# Fitting a minibinder to a basic patch on an NYN domain

How can a small helical protein settle on a surface crowded with arginine, lysine and histidine? These side chains are well solvated, and a binder that covers them must make up for the water it displaces, while finding what nonpolar surface it can between them. Such a site lies on our target, an NYN domain-containing protein from Nocardioides.

Target sequence: MVQTALLWDFDNVIVGKAHLRELASTLGALVDSGAPRIAAAHRHRYLAYRLLLSEHGFEVLSGGRRASGADRELLKRGRHLLGLGTRRFVVASNDGRFSALAPPGELQVVTMDPRQVSRRLARAAIDVRVLHIPNVGNRPEG

The binder has 63 residues and begins without a reliable modeled pose.

Starting sequence: MKEFMELAENFIFQVKGRPELVRQLKTVYRKFAAADKAKDKKAFKAAEAEFDKILDKIEPLRQ

Here is the predicted structure of the unmutated complex.
Amino acid sequence: MVQTALLWDFDNVIVGKAHLRELASTLGALVDSGAPRIAAAHRHRYLAYRLLLSEHGFEVLSGGRRASGADRELLKRGRHLLGLGTRRFVVASNDGRFSALAPPGELQVVTMDPRQVSRRLARAAIDVRVLHIPNVGNRPEG
Amino acid sequence: MKEFMELAENFIFQVKGRPELVRQLKTVYRKFAAADKAKDKKAFKAAEAEFDKILDKIEPLRQ
């Protein structure tokens, strides 16, 4: 009966547009239908994808124009949820600053590439789950 | 850098009933592509600022 929330660092764990609905659906399936699903993104991605993510049950937060603004908004919401009784976070991110939610929360980290997960985050997490979704357009071709 | 070109295309699709915005987005798309090809960080940053101004016009339309 652990209250769980899904926090999606959309600037960090992302795929090309063609597979974005699959990623959103896959992440949503990791938590119960009643659990909060919260995504945050830089203003550009917020404006581009807010409606798509909302279709999948996500509350979407704008990080504004600042670097790491999305991370700040997600952490602020995560701390708020801890105050409301949330004790488990499914975090789609590689960024080590999310280790700040554990303790007192338990972290399950979700990533596209475990080699990119920061050491600090990996040590704080109780589990690291790797997603196998096609990732077209996220990397420069060599 | 290619991500910004994808973002511009996404907005072109979203505002295809607004020819002025489509034209502006296509212009900035070409500036992103040229800056990326030339590895010109200064030109890329300038295109990004131009993109932000276009997004200021788009944001109220999505209310």

All structures here are computed, and the effects on binding are estimates that no experiment has checked. Each round mutates the best design so far, called the reference, and is compared with it.

## Round 1: L7Y

Leu7 lies in the binder's first helix and, without a settled pose, has no contacts to assign. The tyrosine variant is expected to be a weaker binder, so leucine stays. Its pose is also uncertain, leaving no structural explanation.

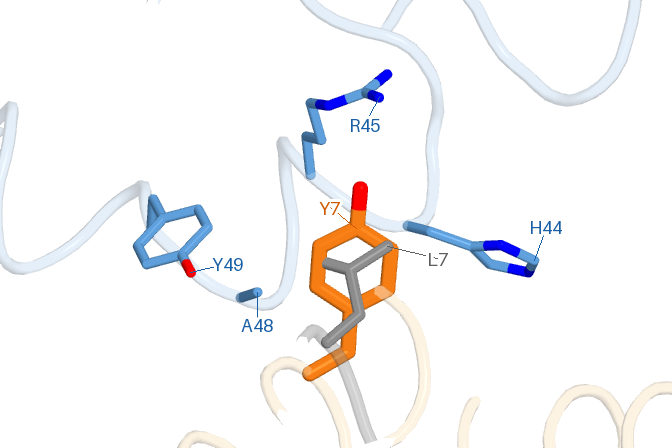
L7Y near target His44, Arg45, Ala48 and Tyr49, with the old side chain in gray, the new one in orange and target residues in blue. Here and below, any dashes link polar atoms that lie close in one sampled model; only those that persist from model to model count as bonds in the text.

## Round 2: N10T

Asn10, a turn further along, likewise has no defined partners. With threonine we expect a stronger binder, which becomes the reference. A credible pose appears, in which Thr10 hydrogen-bonds to target Lys17 and rests against Ala48. Having both a hydroxyl and a methyl probably suits this boundary between polar and nonpolar surface.

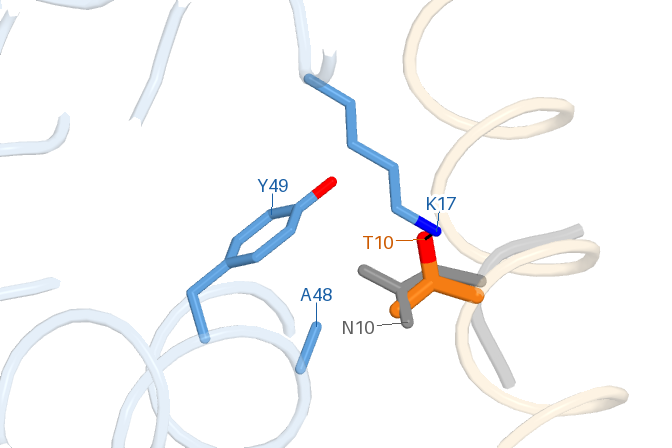
N10T with target Lys17, Ala48 and Tyr49.

## Round 3: E3Q

Binder Glu3, early in helix 1, forms a salt bridge with target Arg45. Its amide counterpart is expected to be a weaker binder and is dropped. Gln3 still hydrogen-bonds to Arg45, which suggests that the missing charge is what matters.

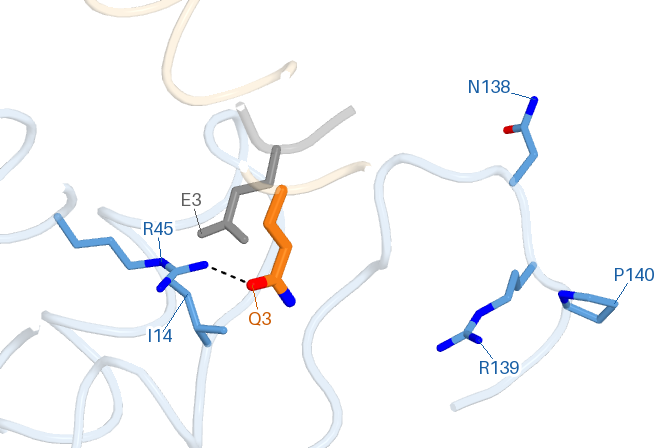
E3Q with target Arg45 and nearby Ile14, Asn138, Arg139 and Pro140.

## Round 4: F51D

Phe51, in binder helix 3, only grazes target His44. Aspartate here gives what is expected to be a weaker binder, and phenylalanine is retained. The variant has no dependable pose. Perhaps the ring supports the binder's own helical packing, which a small charged group would do poorly.

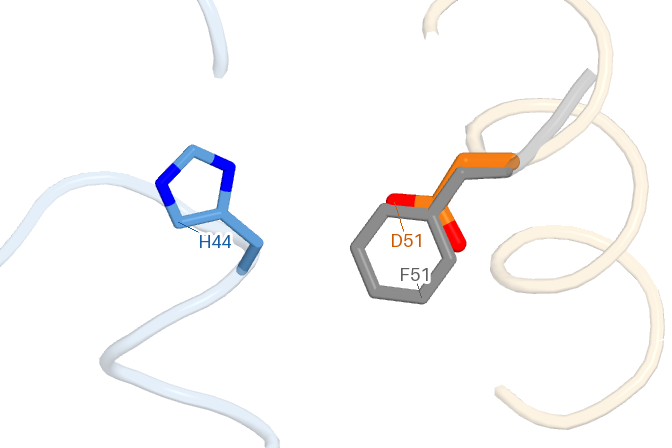
F51D near target His44, with the variant overlaid on the earlier design's pose.

## Round 5: D52E

Next door, binder Asp52 makes marginal contact with target Arg43. Lengthening it to glutamate is expected to make a stronger binder, and the reference is updated. Glu52 forms a salt bridge with Arg43 and a hydrogen bond to His44. Its backbone also bonds to Arg43, while that of binder Leu55 stops doing so. The extra methylene likely brings the carboxylate within reach.

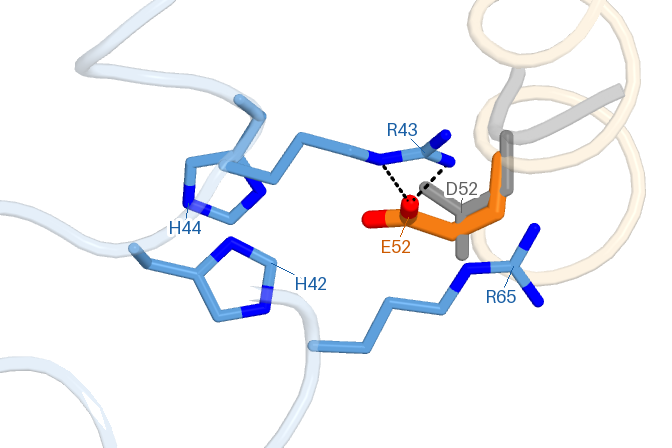
D52E with target His42, Arg43, His44 and Arg65.

## Round 6: F4I

Phe4 of helix 1 lies against target His44. The isoleucine version is expected to be a weaker binder and is set aside. Ile4 scarcely reaches His44, and binder Glu6 loses its packing on target Lys17. Binder Phe51 and Glu52 now pack on His44, and Glu52 pairs with target Arg65, but these gains apparently fail to compensate.

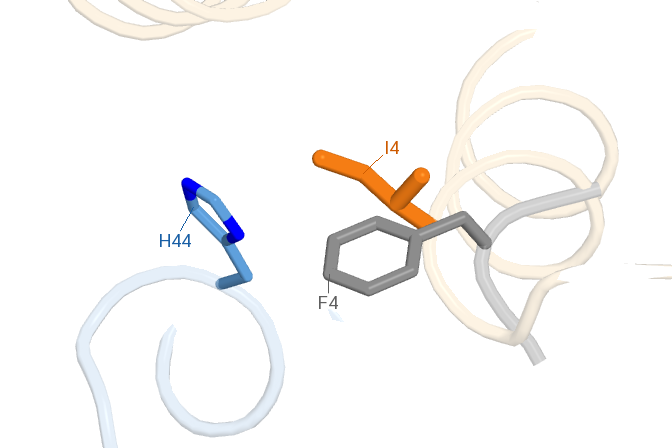
F4I beside target His44.

## Round 7: R62Q

Arg62, at the end of binder helix 3, brushes target Leu47, Arg50 and Leu51. Glutamine is expected to yield a stronger binder and is carried forward. Gln62 hydrogen-bonds to Arg50 and the Leu47 backbone and packs against both residues, while binder Glu52 gains a salt bridge to target Arg65. A neutral amide plausibly supplies these bonds while relieving repulsion from Arg50.

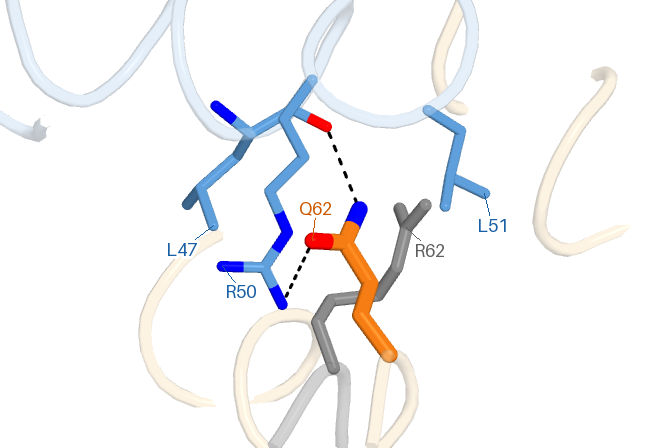
R62Q with target Leu47, Arg50 and Leu51.

## Round 8: E3K

This mutation reverses the charge of binder Glu3, the salt-bridge partner of target Arg45. A weaker binder is expected, so Glu3 remains. Lys3 touches target Glu141 but puts positive charge near Arg45, and binder Thr10 replaces Leu7 against target Tyr49. Together with round 3, this argues for an acid at position 3.

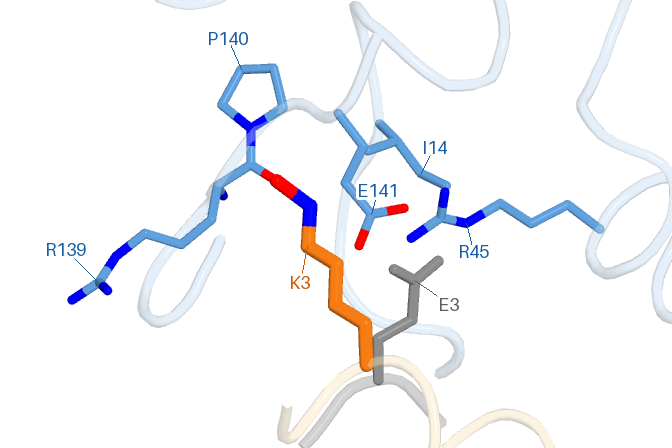
E3K with target Arg45 and Glu141 among the surrounding residues.

## Round 9: F51S and Q62S

Two helix 3 residues become serine: Phe51, which skims target His44, and Gln62, which engages Leu47 and Arg50. The pair is expected to make a much weaker binder and is discarded.

Ser51 has no lasting target contact, and Ser62 holds Arg50 but loses Leu47. Elsewhere, binder Phe4 and Glu6 lose their packing and Glu52 its backbone bond, despite new contacts from Leu7, Gln14 and the Glu52 side chain. Both serines may be too short, but we cannot apportion the loss between them.

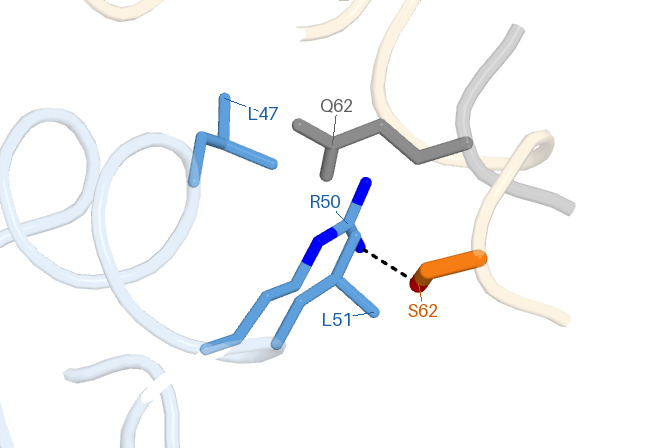
Q62S with target Leu47, Arg50 and Leu51.

## Round 10: E52Q

Binder Glu52 now bridges target Arg43 and Arg65. Neutralized to glutamine, it gives an expected weaker binder, and the reference stands. Gln52 makes only a hydrogen bond to Arg43, though the backbone of binder Gln62 gains one to target Arg50. With round 5, this suggests that position 52 needs both length and negative charge.

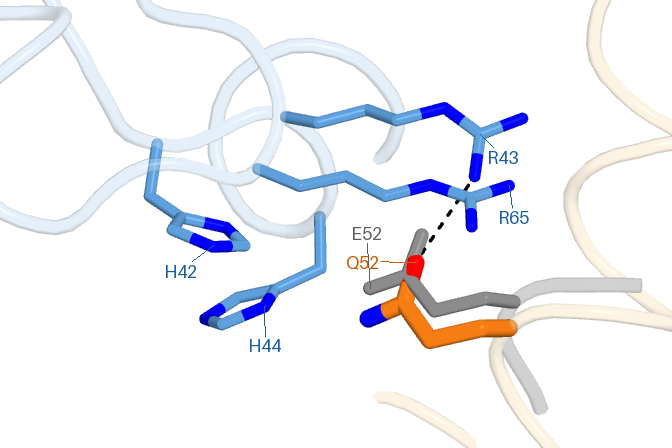
E52Q with target His42, Arg43, His44 and Arg65.

## Round 11: M5R and E48N

Neither Met5 in helix 1 nor Glu48 in helix 3 touches the target consistently. The double mutant is expected to be a stronger binder and takes over as the reference.

Arg5 still has no steady partner, and Asn48 only just reaches target His44. Binder Phe51 now packs on His44 and Glu52 hydrogen-bonds to it, while Phe4 loosens. Binder Leu7 moves from target Tyr49 to Arg45. The benefit may be indirect, and neither mutation can be credited alone.

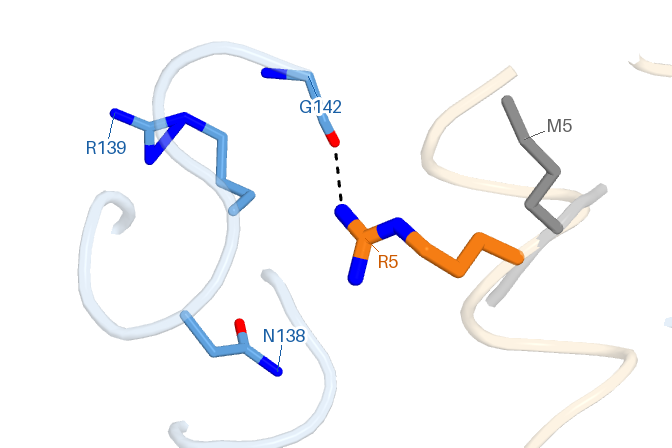
M5R near target Asn138, Arg139 and Gly142.

## Round 12: G17N

Gly17 sits in a binder loop with no persistent target contact. Asparagine is expected to leave binding about the same, so glycine stays. Asn17 finds no partner either, which probably explains the indifference.

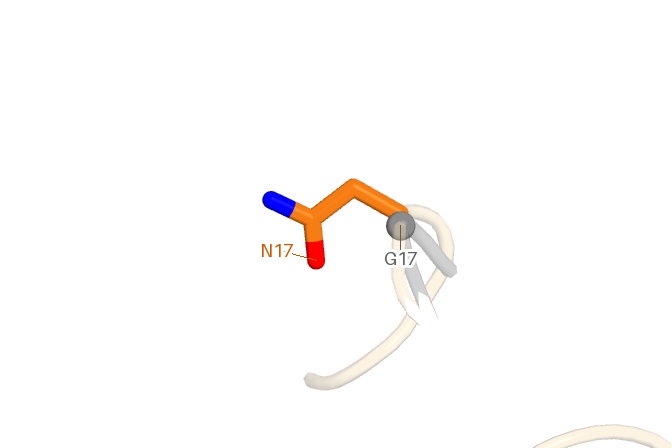
G17N, with no target residue close enough to be drawn.

## Round 13: F4I

The mutation from round 6 returns, on a reference whose Phe4 only grazes target His44. This time we expect a comparable binder, and the reference is unchanged. Ile4 makes no steady contact, and binder Leu7 shifts from target Arg45 to Tyr49. The ring likely matters less once Phe51 packs on His44: a mutation's effect depends on its background.

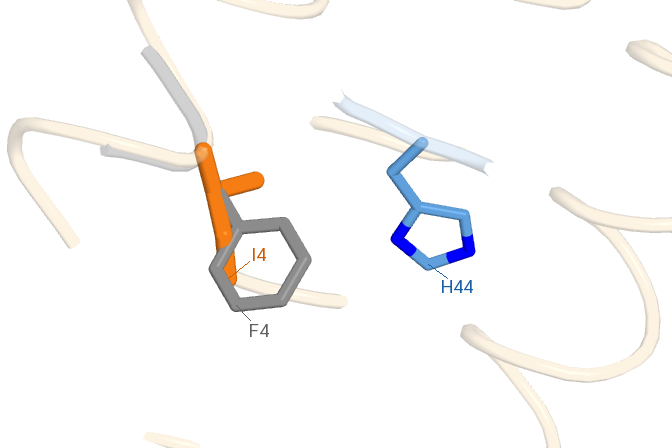
F4I beside target His44.

## Round 14: Q62M

Binder Gln62 bonds to target Arg50 and the backbone of Leu47. Methionine is expected to produce a weaker binder and is not kept. Met62 packs on Leu47 but makes neither hydrogen bond, so similar length seems insufficient without the amide. Elsewhere, binder Glu52 gains packing on target His44 and Leu7 loses it on Arg45.

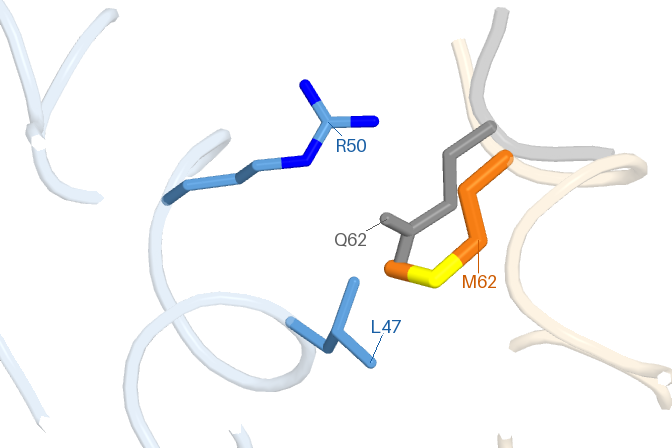
Q62M with target Leu47 and Arg50.

## Round 15: F4L

Binder Phe4, still at the fringe of target His44, becomes leucine. The expected result is neither a stronger nor a weaker binder, and Phe4 stays. Leu4 has no stable target contact, and binder Leu7 again trades target Arg45 for Tyr49, supporting our reading of round 13.

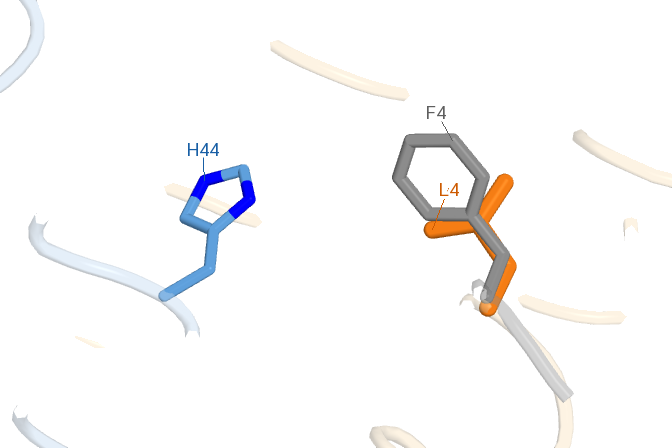
F4L beside target His44.

## Round 16: E6T

Glu6 in helix 1 hydrogen-bonds to the backbone of target Lys17. With threonine, a similar binder is expected, and the reference holds. Thr6 packs against Lys17 and bonds to target Arg139, while binder Leu7 loses its packing on Arg45. The gains and losses seem to cancel.

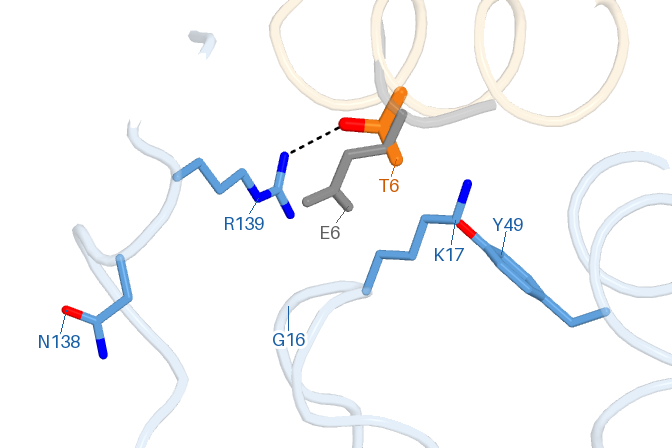
E6T with target Gly16, Lys17, Tyr49, Asn138 and Arg139.

## What this target wants

The best design comes from round 11 and carries M5R, N10T, E48N, D52E and R62Q. It is expected to be a far stronger binder than the start, and its interface is modeled with confidence.

Final sequence: MKEFRELAETFIFQVKGRPELVRQLKTVYRKFAAADKAKDKKAFKAANAEFEKILDKIEPLQQ

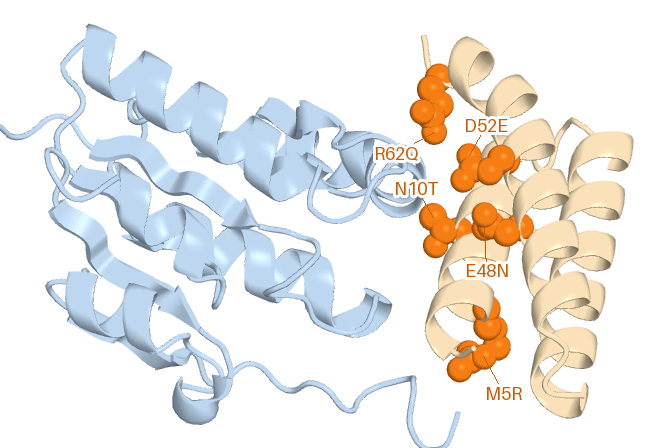
The final complex, with the target in pale blue, the binder in pale orange and side chains that differ from the start as orange spheres.

The predictions favor acids that can reach the target's arginines: Glu3 for Arg45, and Glu52 for Arg43 and Arg65. Binder Asp56 and Glu59 add salt bridges to this latter cluster, though neither is varied here.

Between the charges, the modeled interface uses nonpolar side chains, with binder Leu7, Phe11, Phe51 and Leu55 covering target His44, Leu47 and Ala48. At its edges, neutral polar groups are favored: Thr10 between target Lys17 and Ala48, and Gln62 against Arg50 and the Leu47 backbone. Binder Gln14 adds a bond to the Ala48 backbone. In the final background, positions 4, 6 and 17 tolerate the replacements tried.

The predictions disfavor neutralizing Glu3 or Glu52, placing positive charge at position 3 or 62, removing the amide of Gln62, and exchanging Phe51 for a small polar residue.